The target is a GRAM domain-containing protein from the Asgard group of archaea, and the sequence shown may be only one domain of it.

Target sequence: MFKKKSKIILEKFPEEDIIKKQVGANCFGQESKGLRQIRGNGVLILTDEELFFEYWVPEREIHIPIKSINAIEKTKWHLKKTKGRPLLKVNYFNDEGEEDSIAWWVNDVQEWVNVLERKILSS

The binder is a nanobody, numbered sequentially along its chain rather than by an antibody convention.

Starting design: QVQLQESGGGLVQAGGSLRLSCAASGTIFGIEKMGWYRQAPGKERELVAGIDKDGTLKYADSVKSRFTISRDNAKNTVYLQMNSLKPEDTAVYYCAAIVLGDSLRRYWGQGTQVTVSS

Predicted structure:
């Protein structure tokens, strides 16, 4: 159980800024980093400005500005990996200005999709 | 699938005007927003002006009062009237549309160069 790590990660954001969170989100990796990535668990956080993920181990942060997001999808496969369940997939422009994608297993994929879509439409 | 075609870019002297057009075609029923973004070399792509399905307008602070977005509903075409142009407005201007179908997707045009000389 990574309760202490998750608390530290959540404390990086004022509670009032957190629109949605998922402790134990399973990241399937960023397309730009290649196929040899392994899945990793961590914390997924949505704020007004970004979709943020931090792995529990290693403590690596991923920042996706809302304005950089081009598509929100549900998919069963990402980087040739699957859990046999729908994944939340986000297509975006990365820091280098190139198209990239990332996906997570989360508890309620459709709720994440709905919240993200509302956020992108209101920005 | 939505296709966006921009036109109207070019070279203009500071203080001048240009009018950009963006025609949308394809499966246009799901378009929720259309707008203009711009990207200068070495900079992030930024929103310039947007118009939603209800006619609500949004402008970047840097272009407010100088640029006007408008729409021809019959043609699914948006326009950007750019007045009092400055060298810092130099960028590639991209038309974008946000479509809400089975999932949300943003589509981009090819871009049109706007160059403002001093």
């Amino acid at each position: 159980m990574f309760k202490k790590k998750s608390k530290i990660i959540l404390e990086k954001f004022p509670e009032e800024d957190i629109i949605k969170k998922q402790v134990g989100a399973n990241c399937f990796g960023q397309e730009s980093k290649g196929l040899r990535q392994i899945r990793g668990n961590g914390v997924l956080i949505l704020t007004d400005e970004e979709l943020f993920f931090e792995y529990w181990v290693p403590e690596r942060e991923i920042h996706i500005p809302i304005k950089s997001i081009n598509a929100i999808e549900k998919t069963k496969w990402h980087l040739k990996k699957t859990k046999g369940r729908p994944l939340l997939k986000v297509n975006y422009f990365n820091d280098e200005g190139e198209e990239d994608s990332i996906a997570w297993w989360v508890n309620d994929v459709q709720e994440w999709v709905n919240v993200l879509e509302r956020k992108i439409l209101s920005s | 699938q939505v296709q966006l075609q921009e036109s109207g870019g070019g070279l203009v002297q500071a203080g001048g005007s240009l009018r950009l057009s963006c025609a949308a075609s394809g499966t246009i029923f799901g378009i929720e927003k259309m707008g203009w973004y711009r990207q200068a070399p070495g900079k992030e792509r930024e929103l310039v002006a947007g118009i939603d399905k209800d006619g609500t307008l949004k402008y970047a602070d840097s272009v407010k009062s100088r640029f006007t977005i408008s729409r021809d509903n019959a043609k699914n075409t948006v326009y950007l009237q750019m007045n009092s142009l400055k060298p810092e407005d130099t960028a590639v201007y991209y038309c974008a549309a946000i479509v809400l179908g089975d999932s949300l997707r943003r589509y981009w045009g090819q871009g049109t160069q706007v160059t403002v000389s001093s």

The target's site combines a strand, running from N70 to K74, with the end of a helix that carries E117, I120, L121 and S122 and leads to the terminal S123. All structures and effects described here come from prediction, and none has been measured. The starting design serves as the current lead until a variant improves on it.

## Trial 1: L104F

The binder's L104, in CDR3, hydrogen-bonds through its backbone to the target's I72 and E117, and lies against E117, I120 and L121. Mutating it to phenylalanine is predicted to weaken binding. The hydrogen bonds survive, but the ring gives up L121 and reaches the strand at N70, A71 and I72. A flat ring probably fits between strand and helix less well than leucine does.

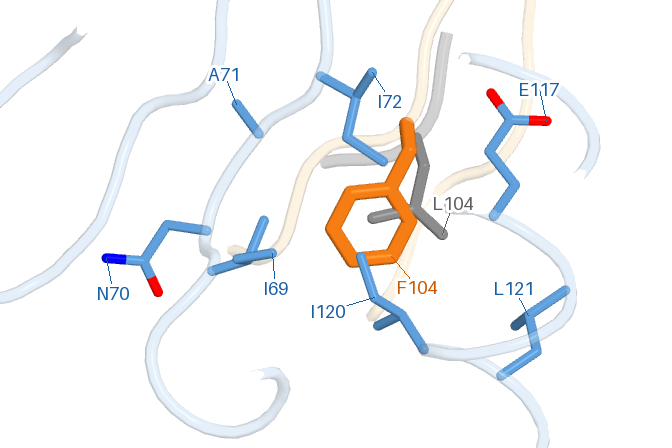
L104F near the target's I72, E117, I120 and L121, with the old side chain gray, the new one orange and target residues blue. Dashes in these pictures mark polar contacts in a single prediction; the discussion ignores those that don't recur across predictions.

## Trial 2: S103R

S103, also in CDR3, hydrogen-bonds to the backbone of the target's I72. With arginine here, predicted binding is weaker. R103 rests against the target's E73 without forming a salt bridge, and the bond to I72 disappears, which may explain the decline.

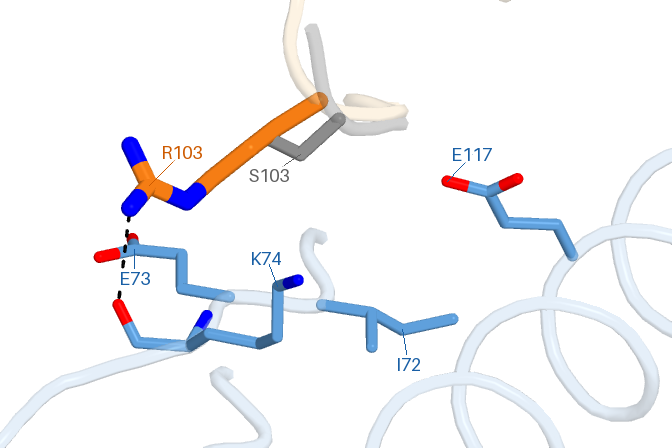
S103R beside the target's I72, E73 and K74.

## Trial 3: L104W

Tryptophan replaces the leucine lying against the target's E117, I120 and L121. Predicted affinity is far lower, and the model cannot place the binder reliably. The indole is probably too bulky for this space.

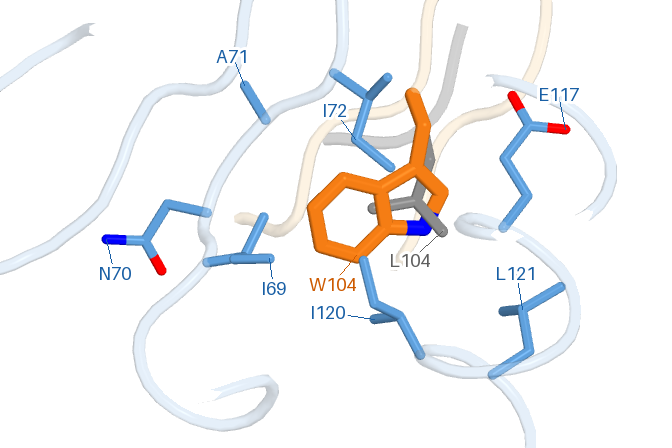
L104W with the target's I72, E117, I120 and L121.

## Trial 4: L104D

The same helix-facing leucine becomes aspartate. This variant is much less likely to bind, by the model, and has no dependable bound structure. A carboxylate would presumably be costly to bury beside the target's nonpolar I120 and acidic E117.

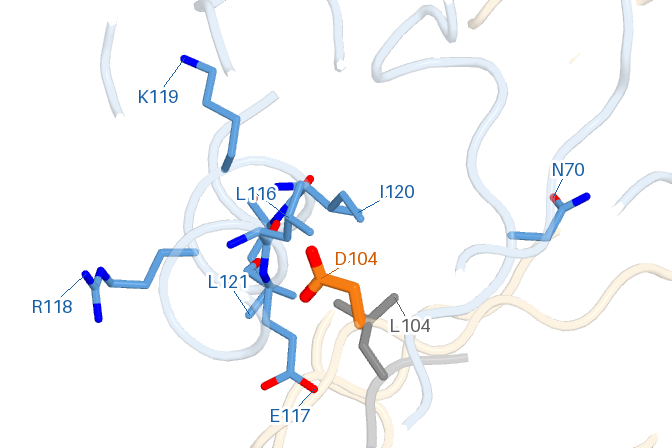
L104D laid onto the earlier design's pose, near the target's E117, I120 and L121.

## Trial 5: L100F and R106S

Two CDR3 residues change together. L100 only grazes the target's E117 and L121, while R106 hydrogen-bonds to the backbones of I69 and N70 and leans on N70. Predicted binding is far weaker, and the binder's placement becomes uncertain. Serine may leave the strand poorly covered, or phenylalanine may crowd the helix, but the two effects cannot be separated.

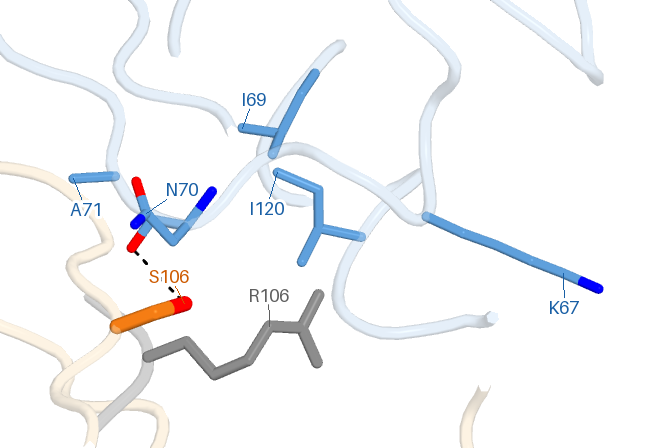
R106S near the target's I69, N70 and A71.

## Trial 6: L104N

Asparagine, close to leucine in size but polar and uncharged, takes over the position beside the target's E117, I120 and L121. The mutation is predicted to weaken binding greatly, and no trustworthy complex emerges. This suggests that aspartate's charge was not the whole problem, and that the position needs a nonpolar surface.

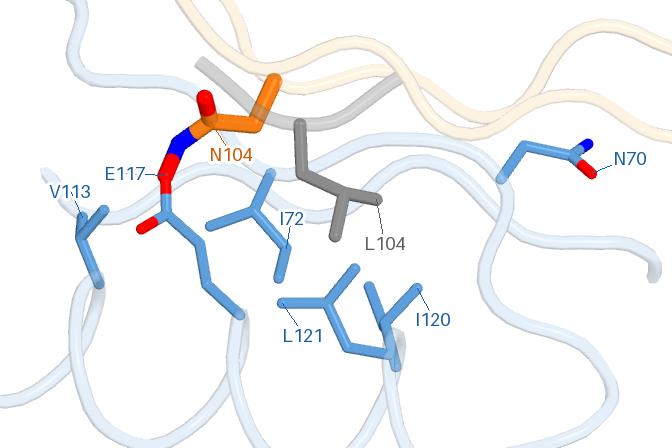
L104N among the target's I72, E117, I120 and L121.

## Trial 7: S103I and L104F

These mutations replace both the serine bonded to the target's I72 and the leucine against its helix. Predicted affinity is lower. I103 touches E73 but loses the bond to I72, while F104 keeps its backbone pairing with I72 and contacts I72, E117 and I120.

Elsewhere, the binder's L100 settles against L121, but R106 loses its bond to I69, and framework residue W108 lets go of N70 and F93. L104F is unfavorable alone, so isoleucine's share is unclear.

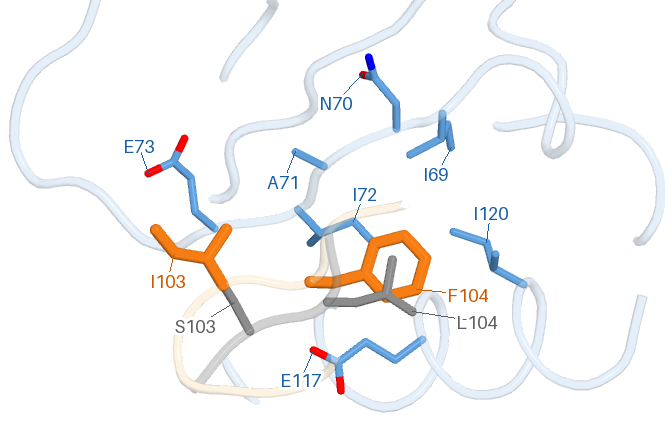
S103I and L104F beside the target's I72, E73, E117 and I120.

## Trial 8: F29S

F29, in CDR1, has no lasting contact with the target. Replacing it with serine leaves predicted binding essentially unchanged. S29 makes no lasting contact either, as suits a position outside the interface, and the starting design remains the current lead.

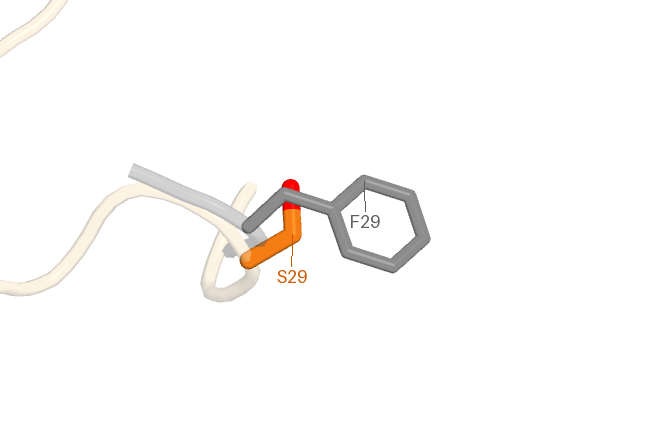
F29S, with no target residue close enough to be drawn.

## Trial 9: D52Y

D52, in CDR2, makes no consistent contact with the target. Mutation to tyrosine is predicted to strengthen binding, and this variant becomes the current lead. Y52 lies against the target's L121 and hydrogen-bonds to its backbone. Tyrosine seems suited to a helix end, where its ring can cover a nonpolar side chain and its hydroxyl can reach a free carbonyl.

Other binder residues adjust: Y37 bonds to the backbone of S123, I98 meets I120 and S103 meets E73, while L104 loses contact with L121.

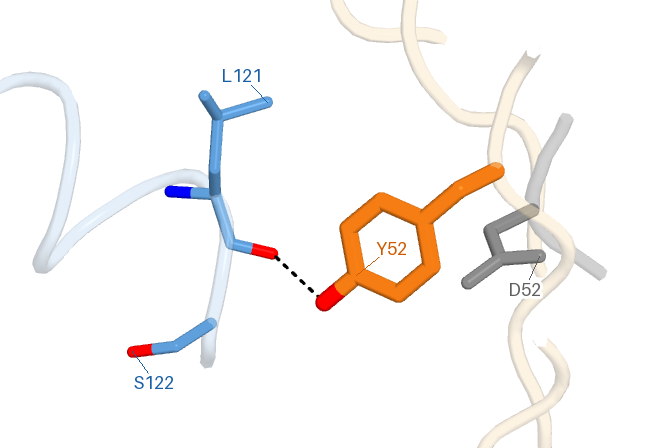
D52Y next to the target's L121 and S122.

## Trial 10: T56G and R106F

T56, in CDR2, stays clear of the target, whereas R106 lies along its N70 and bonds to the backbones of I69 and N70. The double mutant is more likely to bind, by the model, and both mutations pass into the current lead.

G56 remains out of contact. F106 loses the bond to I69, keeps the interactions with N70 and also reaches I120. The binder's K33 no longer presses on L121, and the new Y37 and I98 contacts lapse. A ring spanning strand and helix is a plausible source of the gain, although an effect of glycine on its loop cannot be excluded.

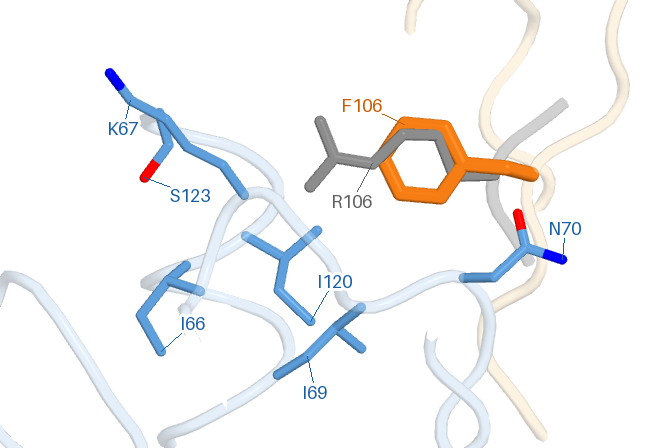
R106F near the target's I69, N70 and I120.

## Trial 11: L104D

Aspartate is tried again in the current lead, where L104 pairs with the backbone of the target's I72 and touches E117 and I120. Predicted binding is far weaker, with no reliable docking. The gains elsewhere apparently cannot offset an acid at this position.

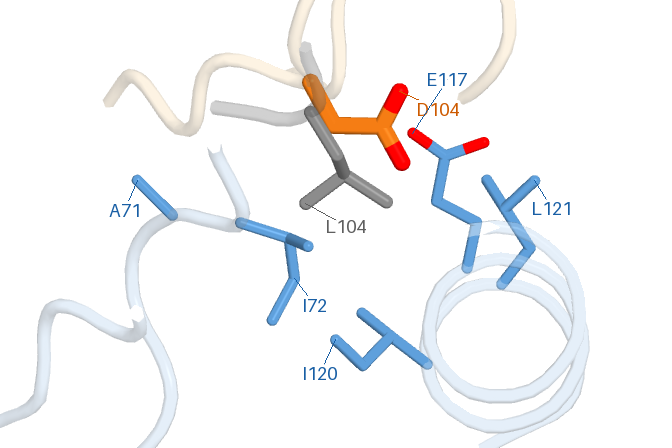
L104D laid onto the earlier design's pose, beside the target's I72, E117 and I120.

## Trial 12: L104V

The leucine against the target's E117 and I120 is shortened to valine. Predicted affinity is lower. V104 keeps the backbone pairing and both helix contacts, and also touches I72, so the contacts alone do not explain the decline. The shorter side chain may fill the space less completely.

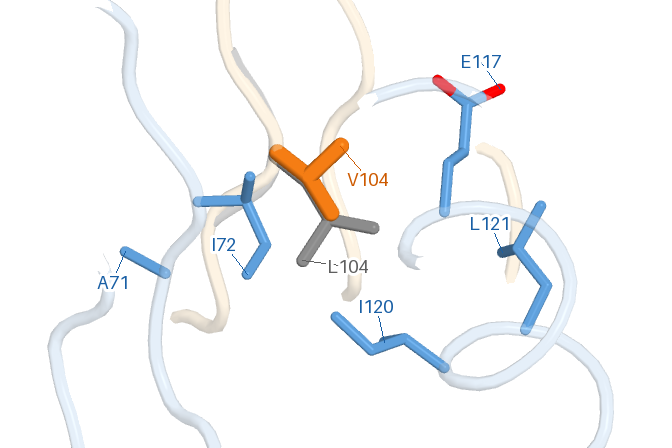
L104V among the target's I72, E117 and I120.

## Trial 13: L104H

Histidine replaces the same leucine beside the target's E117 and I120. The variant is far less likely to bind, by the model, which finds no convincing arrangement. Imidazole probably combines the awkward shape of a ring with the cost of burying polar atoms.

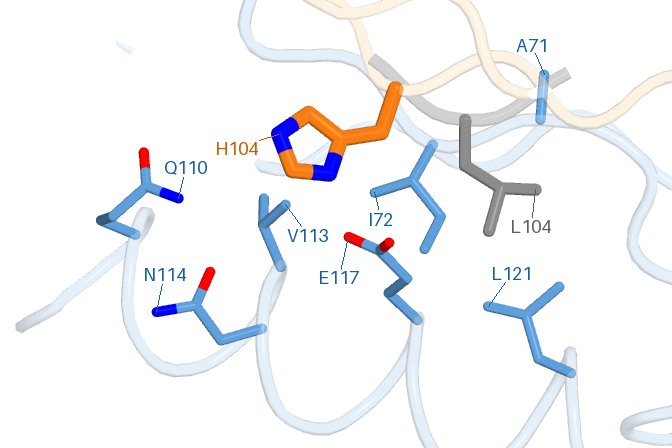
L104H near the target's I72, V113, E117 and L121.

## Trial 14: L104K

Lysine puts a positive charge where L104 touches the target's I120 and acidic E117. This is predicted to weaken binding sharply, leaving the complex ill-defined. Since neither sign of charge is tolerated, the position seems to need nonpolar packing more than a partner for E117.

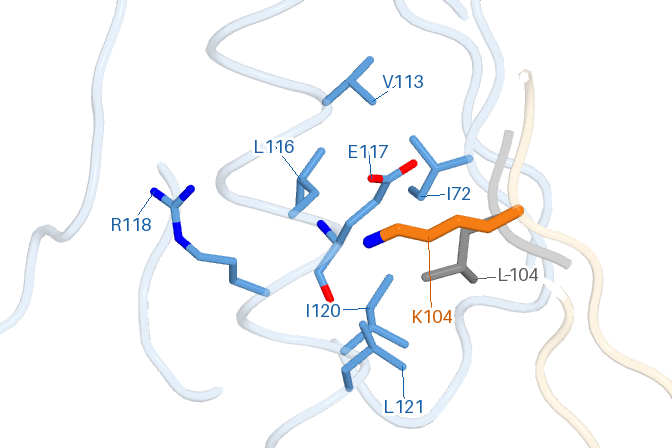
L104K laid onto the earlier design's pose, near the target's I72, E117 and I120.

## Trial 15: Y52K and F106L

Two aromatic residues are replaced: Y52, which covers and bonds to the target's L121, and F106, which spans N70 and I120. Predicted binding is weaker. K52 only brushes L121, L106 holds N70 but no longer reaches I120, and the binder's W108 loses its bond to N70. Reduced contact with the helix is a likely cause, though neither mutation is tested alone.

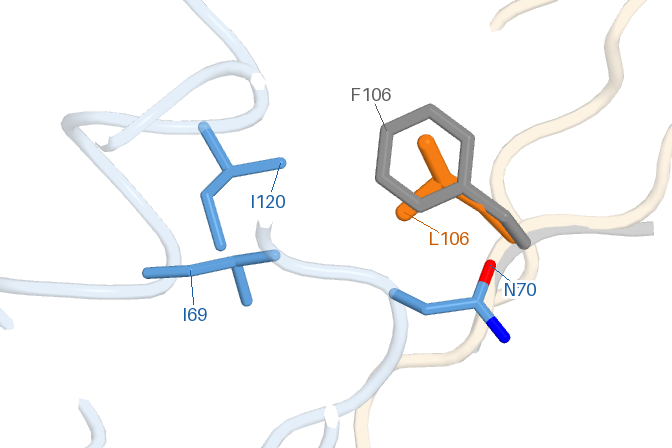
F106L with the target's I69, N70 and I120.

## Trial 16: K33R

K33, in CDR1, hydrogen-bonds to the backbone of the target's L121. With arginine, predicted affinity is higher, and the mutation joins the current lead. R33 bonds to the backbones of both L121 and S123, while the binder's Y52 keeps its bond to L121 but stops resting on it. The broad guanidinium group can probably bridge backbone oxygens at the chain's end more readily than lysine's amine.

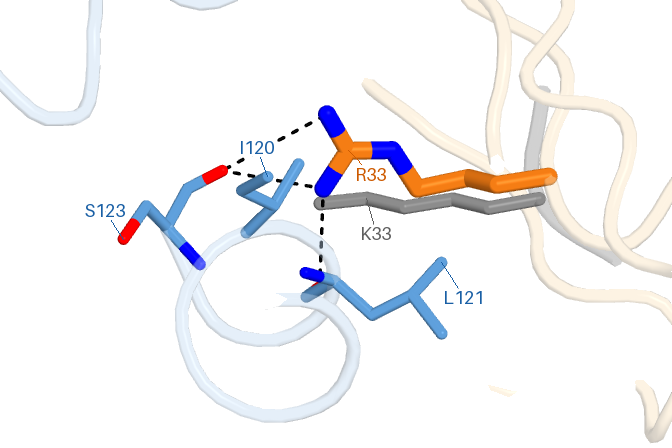
K33R beside the target's I120, L121 and S123.

## Trial 17: Y52E

Glutamate replaces the tyrosine bonded to the backbone of the target's L121. Predicted binding is much weaker, and the binder shifts on the target. E52 finds no stable contact, the binder's E32 and R33 lose L121, and L100 leaves E117.

In the shifted pose, R33 forms a salt bridge with the target's E117, R105 forms one with E99, and F106 touches I72, but these do not compensate. Like the original aspartate, glutamate cannot donate a hydrogen bond to a carbonyl, and the negative end of the helix may repel it.

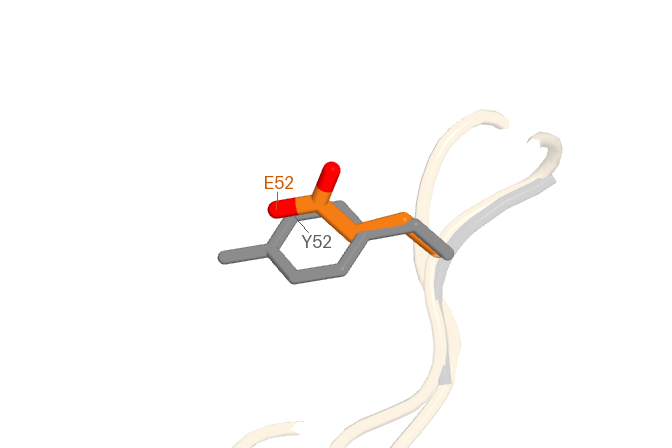
Y52E, with the old binder laid onto the new pose and no target residue close enough to be drawn.

## The resulting design

The best design overall is that of trial 16, carrying K33R, D52Y, T56G and R106F. Its predicted binding is far stronger than the starting design's, and its interface is modelled with confidence.

Final design: QVQLQESGGGLVQAGGSLRLSCAASGTIFGIERMGWYRQAPGKERELVAGIYKDGGLKYADSVKSRFTISRDNAKNTVYLQMNSLKPEDTAVYYCAAIVLGDSLRFYWGQGTQVTVSS

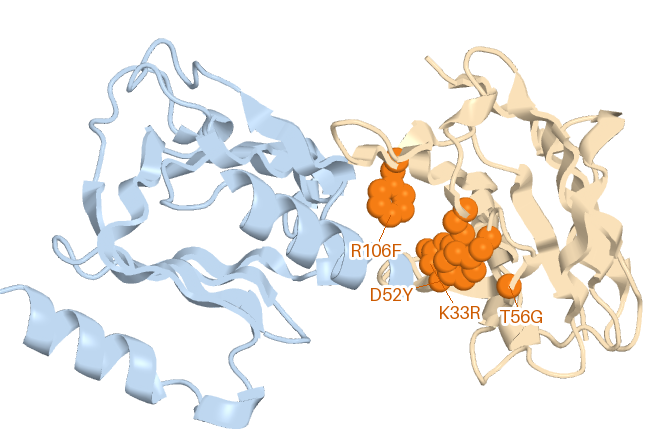
The whole final complex, with the target pale blue, the binder pale orange and the side chains that differ from the start as orange spheres.

## What this target asks of a binder

Along the target's strand, the predictions favor a CDR3 that pairs backbone to backbone, through L104 with I72 and through F106 with N70. The binder's R105 adds a salt bridge to E73, and W108 bonds to N70. Position 104 is the most clearly demanding: leucine fits best against E117 and I120, valine and phenylalanine fall short, and tryptophan and the polar or charged residues tried are strongly disfavored. Serine is preferred to arginine at 103. Phenylalanine appears useful at 106, though it was tested only alongside another mutation.

At the helix end, the predictions favor hydrogen-bond donors facing the target's backbone: arginine at 33 for L121 and S123, and tyrosine at 52 for L121. The binder's K58 also bonds to S122, while E32, I98 and L100 rest against the helix. Acids are best avoided at 52, whereas position 29 appears to matter little.